Designing a minibinder against a winged helix-turn-helix protein

The target is a winged helix-turn-helix domain-containing protein from the TACK group of archaea, and the sequence used may be just one domain of it.

Target sequence: MMQKKKKANVPIYKVANDILLEIMDAGEISLERLALKTGYSEYDIVKAWRSIMDDVNYIGFTEDRVFFVFKKYREEAKKDAQRLRQLREEGEEGEVMEVV

Starting binder, 69 residues: GPGFRFRSREELREIGRRYGGDEDIRDYVREALSLQETLRRVSDPEVREYAWRMLEEILRDLEEALRRQ

Backbone model:
């Protein structure tokens, strides 16, 4: 029997940060695909998006339910996402070494 | 001319249906629709001014792309 878990009780700011990173890296991603990729429900993703959308002027979400980075910013956003992902990985490695 | 004209939501949708095979036109239509939605929803004058400036730029790019058709 297959069981699929959704992430629950996650602070809205963490959902917002996680989806922003994924949207920037992908350049374009549907709400459905973003939910599958992150493990968040579509409801929580939209709620988190609404909490940040006035601060993120270069990302759109329209009636076709696709998040997209405006064309002018797509390359820059992807580079920023890759840099942020790398910094997260380096921070996690540092934390592991400190525990040892 | 001024390089662009204001277009209604339905006109933008029609352009997208007719010329959406062109990747640039498809992108500009989505961007313009997104900014129009922001302008219908947001009352903050700073956000509105930014959205308006972006919309004008995108509509200019859309007109240029349409001329290539």

The site spans helices, strands and loops of the target. It offers the aromatic rings of Phe68 and Phe70, the acidic Glu28, Asp54, Glu63 and Asp64, and the basic Lys71, Lys72 and Arg74. The binder meets it mainly with its second and third helices. Each trial is compared with the parent sequence, meaning the best design so far. All structures and binding changes here come from computation, not from observation.

Does Y28R with S34G cost us anything in binding to the target? Yes, predicted binding falls sharply, and the variant has no reliable placement. In the binder's second helix, Tyr28 only grazes the target's Lys71, and Ser34 lies lightly against the target's Gly60, Phe61, Phe68 and Phe70. Such faint contacts do not explain the loss, though glycine may weaken the helix.

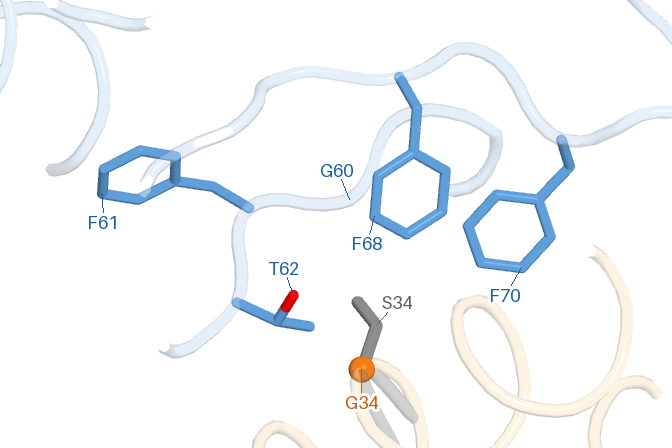
S34G, laid onto the parent's pose near the target's Gly60, Phe61, Phe68 and Phe70, with the old side chain gray, the new one orange and target residues blue. The close-ups each come from a single predicted structure, whose polar contacts are dashed; the text goes by what most predictions agree on, which may be fewer bonds.

Does R30L leave binding intact? No, it impairs predicted binding. The binder's Arg30, in the second helix, rests on the target's Phe68 and forms a salt bridge with its Glu28. Leucine keeps the ring contact but loses the bridge, and the binder's Asp27 now sits near that same negative Glu28. The positive charge seems worth having, even with the target's Arg74 close by.

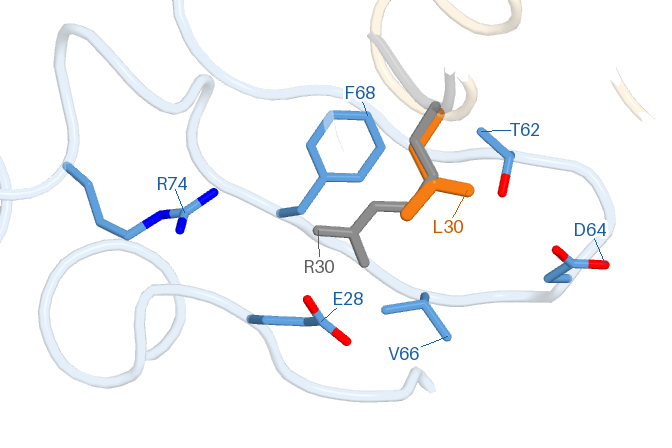
R30L beside the target's Glu28, Phe68 and Arg74.

Does the variant with D24S, D27N and I58T enhance binding? No, it greatly reduces predicted binding, and no dependable complex emerges. In the parent, the binder's Asp24 pairs with the target's Lys71, Asp27 pairs with Lys71 and Arg74, and Ile58 in the third helix leans on the target's Phe70. Charge pairing and hydrophobic bulk are removed together, so the blame cannot be divided.

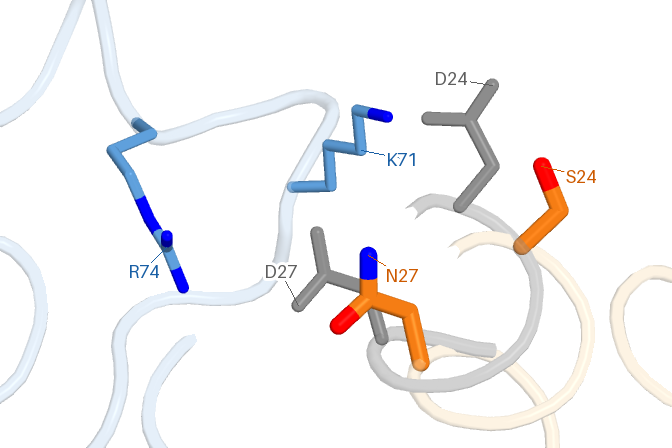
D27N and D24S with the target's Lys71 and Arg74.

Is there a cost to combining D24E, R30A and L33K? Yes, a large one in the prediction. The binder's Glu24 only brushes the target's Lys71, where aspartate made a salt bridge. Ala30 still touches the target's Phe68 but cannot pair with its Glu28, and binder position 33 makes no lasting contact either way. The bridges from the binder's Arg13 to the target's Glu63 and from Asp27 to the target's Arg74 also vanish, suggesting a wider loosening.

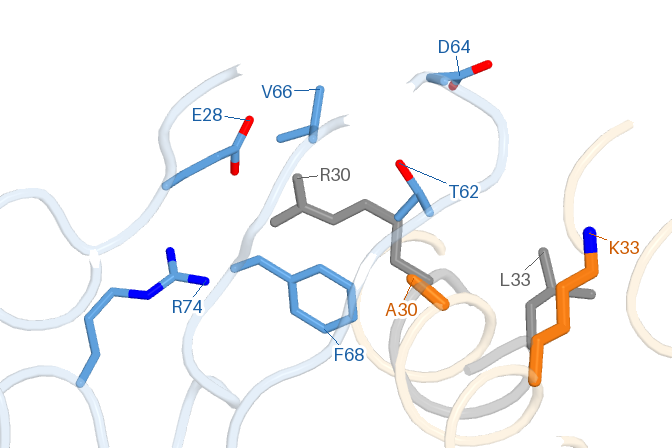
R30A and L33K, shown with the target's Glu28, Phe68 and Arg74.

Does binding survive D27W? No, it is predicted to suffer badly, leaving the binder's position uncertain. Tryptophan replaces the small acid that pairs with the target's Lys71 and Arg74. A bulky neutral ring probably suits this positive patch poorly, whether through lost charge, crowding or both.

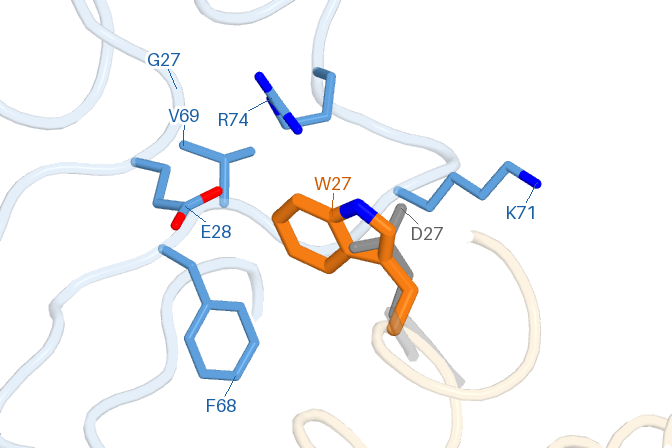
D27W near the target's Glu28, Lys71 and Arg74.

Do E31D, R41K and M54R together enhance binding? No, computed binding is far weaker, with no trustworthy pose. The binder's Glu31 lies against the target's Phe70 and hydrogen bonds to the backbone of its Lys71. Arg41, further along the second helix, covers the target's Met53 and pairs with its Asp54, while the binder's Met54 touches Phe70. The first two mutations keep their charge but alter reach, and the third brings charge to an aromatic surface. Any could contribute.

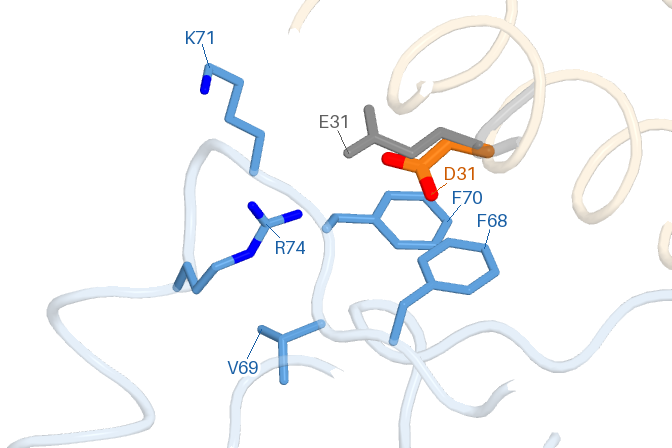
E31D, laid onto the parent's pose by the target's Phe70 and Lys71.

Does S34H with V47Y cost us any binding? No, the design gains predicted binding. Where serine made only glancing contact, the binder's His34 hydrogen bonds to the backbone of the target's Ile59 and sits against its Gly60 and Phe70. In the third helix, Tyr47 settles onto the target's Asp54 and Asn57, where valine scarcely reached Asp54. The binder's Arg30 also gains a bridge to the target's Asp64 and is no longer close to its Arg74, although the binder's Asp27 nears the like-charged Glu28. Both rings plausibly fill spare room, and the pair enters the parent sequence.

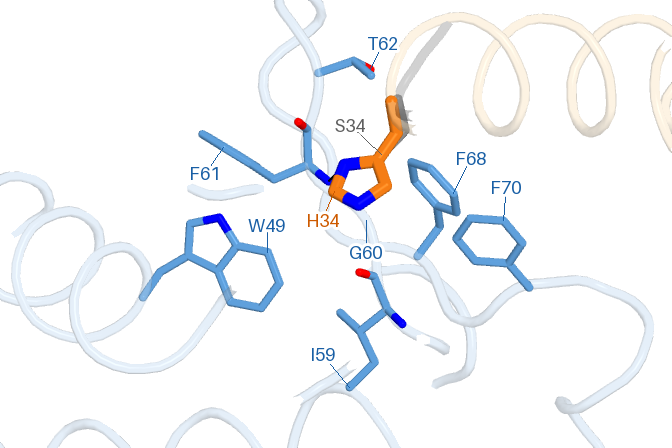
S34H among the target's Ile59, Gly60, Phe68 and Phe70.

Do R13V, R26L and E57A leave binding intact? No, predicted binding drops steeply and the docking becomes unreliable. Each mutation removes a salt bridge: the binder's Arg13, in the first helix, to the target's Glu63, Arg26 to the target's Glu28, and Glu57 to the target's Lys72. Nonpolar side chains cannot replace these pairings, though their separate worth is unknown.

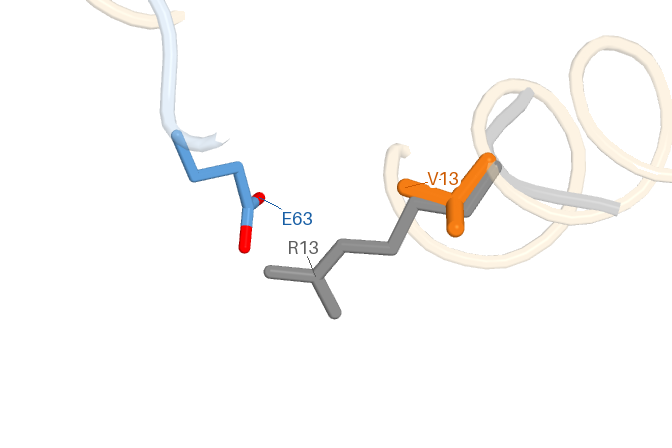
R13V, laid onto the parent's pose opposite the target's Glu63.

Does the R26H and R41V variant bind more strongly? No, it is predicted to bind much more weakly, without a settled pose. Histidine is shorter and mostly neutral, a poor substitute for the binder's Arg26 at the target's Glu28. Valine lacks the length and charge that Arg41 offers the target's Met53 and Asp54. Either loss could matter.

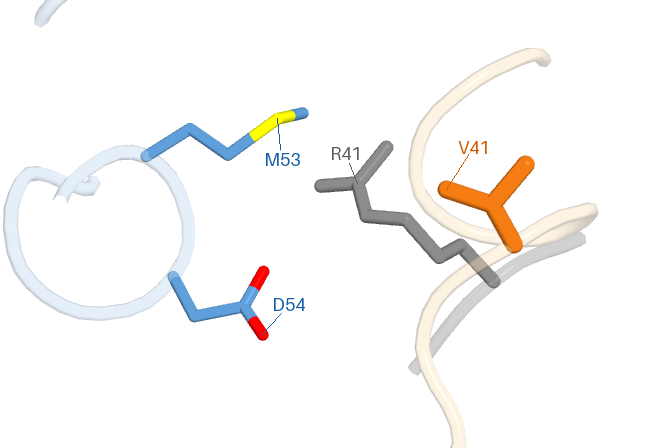
R41V with the target's Met53 and Asp54.

Is anything lost with Y50K, M54R and I58V? Yes, a great deal of predicted binding, along with any clear placement. All three lie on the binder's third helix, where Tyr50 rests on the target's Asn57, and Met54 and Ile58 on its Phe70. The mutations shrink one hydrophobic side chain and add positive charges near the target's Lys72, a likely mismatch.

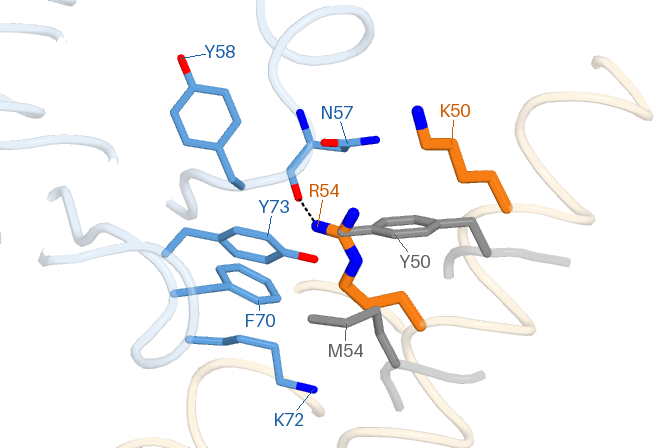
M54R and Y50K near the target's Asn57, Phe70, Lys72 and Tyr73.

Does binding hold with R13N, V42K and E57W? No, the prediction is much poorer. The binder's Asn13 loses touch with the target's Glu63, and Trp57 lies along the target's Lys72 without glutamate's salt bridge. Lys42, in a binder loop, does gain a bridge to the target's Asp54, and Tyr50 a hydrogen bond to the target's Asn57. These apparently cannot make up for the losses, which include the links from the binder's Arg30 to Asp64 and from Tyr47 to Asn57.

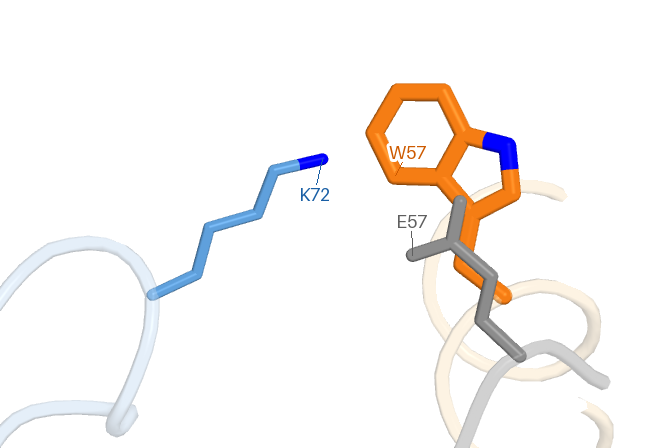
E57W alongside the target's Lys72.

Does the variant with G16Y, D24A and M54L enhance binding? Yes, it enhances predicted binding. Tyr16 reaches from the binder's first helix to hydrogen bond with the target's Asp64, where glycine offered nothing. Leu54 keeps methionine's contact with the target's Phe70, and the binder's His34 adds one with Phe68. The binder's Ala24 and Asp27 no longer pair with the target's Lys71, so those bridges seem dispensable here. No mutation can be credited alone, and all three are carried forward.

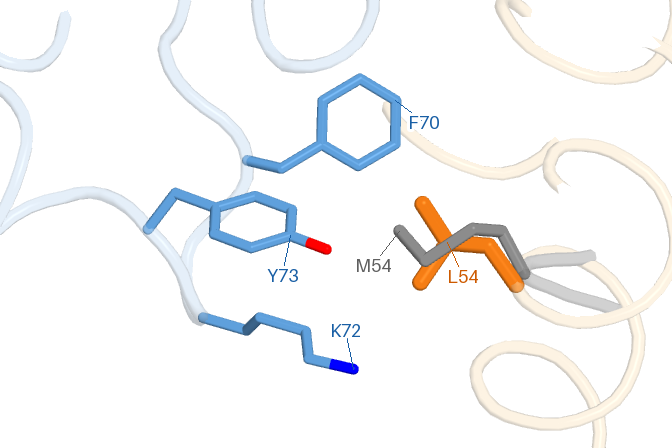
M54L beside the target's Phe70, Lys72 and Tyr73.

Does R30L with Y50Q cost us binding? Yes, the computed loss is severe, and the complex is poorly defined. The binder's Arg30 by now bridges the target's Glu28 and Asp64 while lying across Val66 and Phe68. Tyr50 rests on the target's Asn57 and hydrogen bonds to that residue's backbone and to Tyr73. R30L was unfavorable alone in an earlier parent, and losing the tyrosine ring may add to the damage.

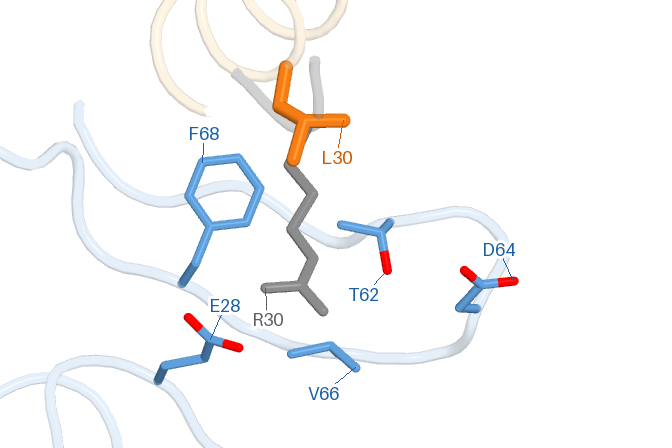
R30L with the target's Glu28, Asp64, Val66 and Phe68.

Does E31D alone leave binding intact? No, it heavily impairs predicted binding, and no convincing pose remains. The binder's Glu31 stretches over the target's Phe68 and Phe70 to the backbone of Lys71. Aspartate has the same charge but is one carbon shorter, so reach, and perhaps helix stability, appears to matter. This mutation could by itself account for the earlier result with R41K and M54R.

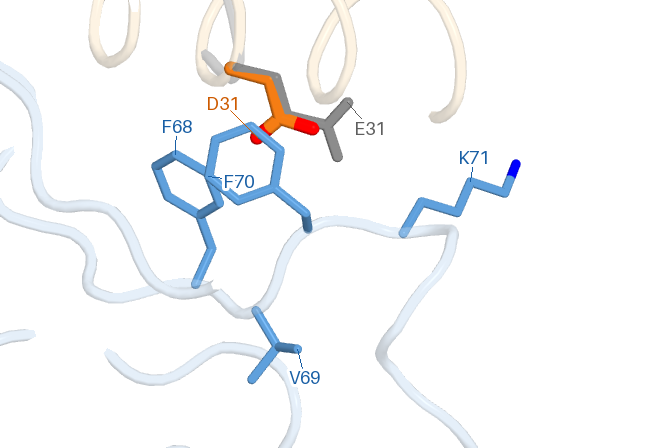
E31D, laid onto the parent's pose beside the target's Phe68, Phe70 and Lys71.

Does the F6E variant enhance binding? Yes, predicted binding improves, and the mutation joins the parent sequence. Binder position 6 lies in a loop ahead of the first helix, and neither residue makes a persistent contact with the target. The contacts do not explain this gain.

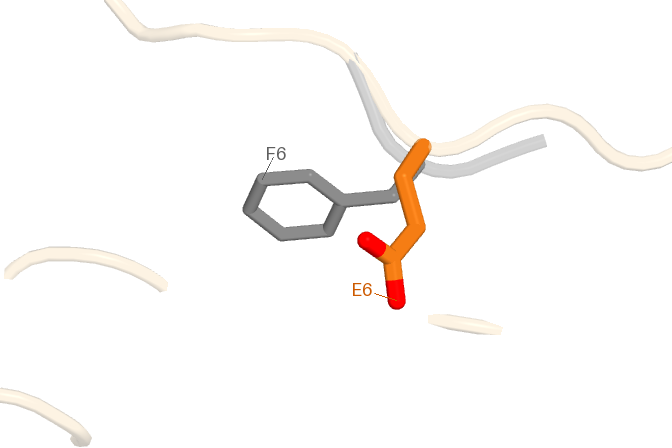
F6E, with no target residue near enough to be drawn.

Do D27S and Y50N come at a cost? Yes, predicted binding is lost to a clear degree. The binder's Ser27 avoids repulsion from the target's Glu28 but gives up the bridge to its Arg74. Asn50 keeps none of tyrosine's hold on the target's Asn57 and Tyr73. The binder's Glu23 steps in to pair with Lys71 and Arg74, and Tyr47 bonds to the backbone of the target's Asp54, perhaps softening the loss. However, the binder's His34 loses its bond to Ile59, and Val42 its contact with Asp54.

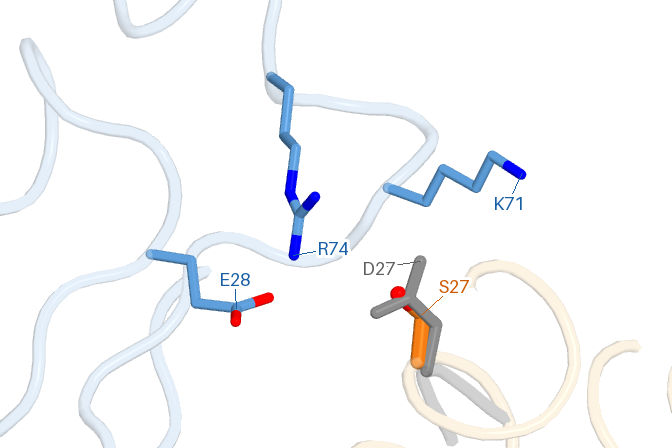
D27S near the target's Glu28, Lys71 and Arg74.

Do E31S and L35F leave binding intact? No, predicted binding is far worse, and the binder has no well-supported position. Serine is probably too short to make Glu31's bond to the backbone of the target's Lys71, in keeping with the aspartate result. Phenylalanine may also crowd the target's Phe70, which the binder's Leu35 touches, but it is not tested alone.

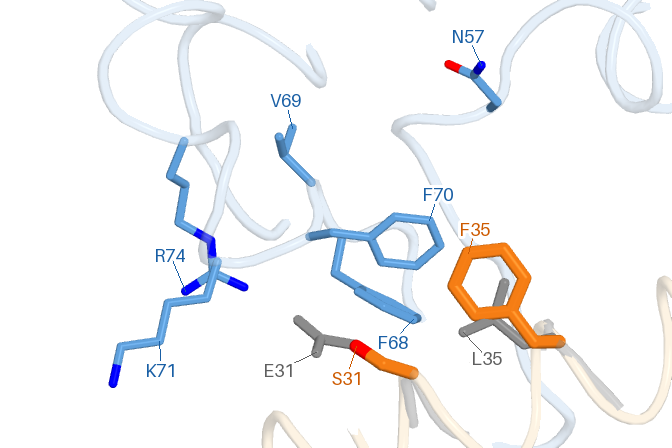
E31S and L35F around the target's Phe68, Phe70 and Lys71.

The best design carries F6E, G16Y, D24A, S34H, V47Y and M54L. It is predicted to bind far better than the start, with a confidently modelled interface.

Final binder sequence: GPGFRERSREELREIYRRYGGDEAIRDYVREALHLQETLRRVSDPEYREYAWRLLEEILRDLEEALRRQ

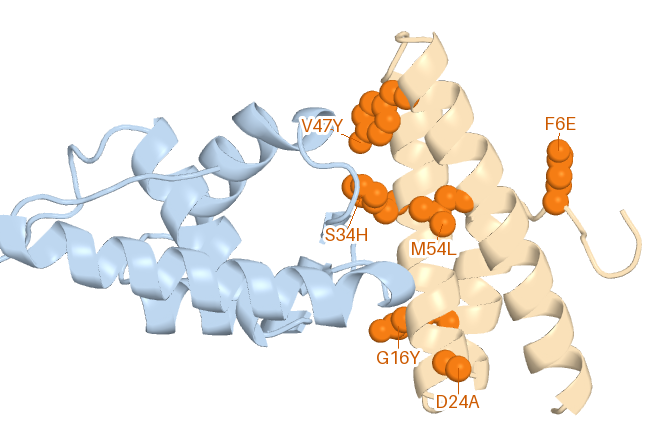
The whole final complex, with the target pale blue, the binder pale orange and the side chains that differ from the start as orange spheres.

What does this target want from a binder? The predictions favor covering its Phe68 and Phe70, with hydrophobic binder residues at 35, 54 and 58, a full-length glutamate at 31 and a histidine at 34, the last two also bonding to the target's backbone. They favor binder tyrosines at 47 and 50 against the target's Asn57, and at 16 toward its Asp64. Around this center they favor matched charges: the binder's Arg30 for the target's Glu28 and Asp64, Arg13 for Glu63, Arg41 for Asp54, Asp27 for Arg74 and Glu57 for Lys72. Glutamate is also preferred to phenylalanine at binder position 6, for reasons unknown.

The clearest things to avoid, each tested alone, are shortening the binder's Glu31, replacing Arg30 with leucine and putting tryptophan at 27. The other interface preferences, including keeping positive charge off the binder's positions 50 and 54, rest on combined mutations and are less certain.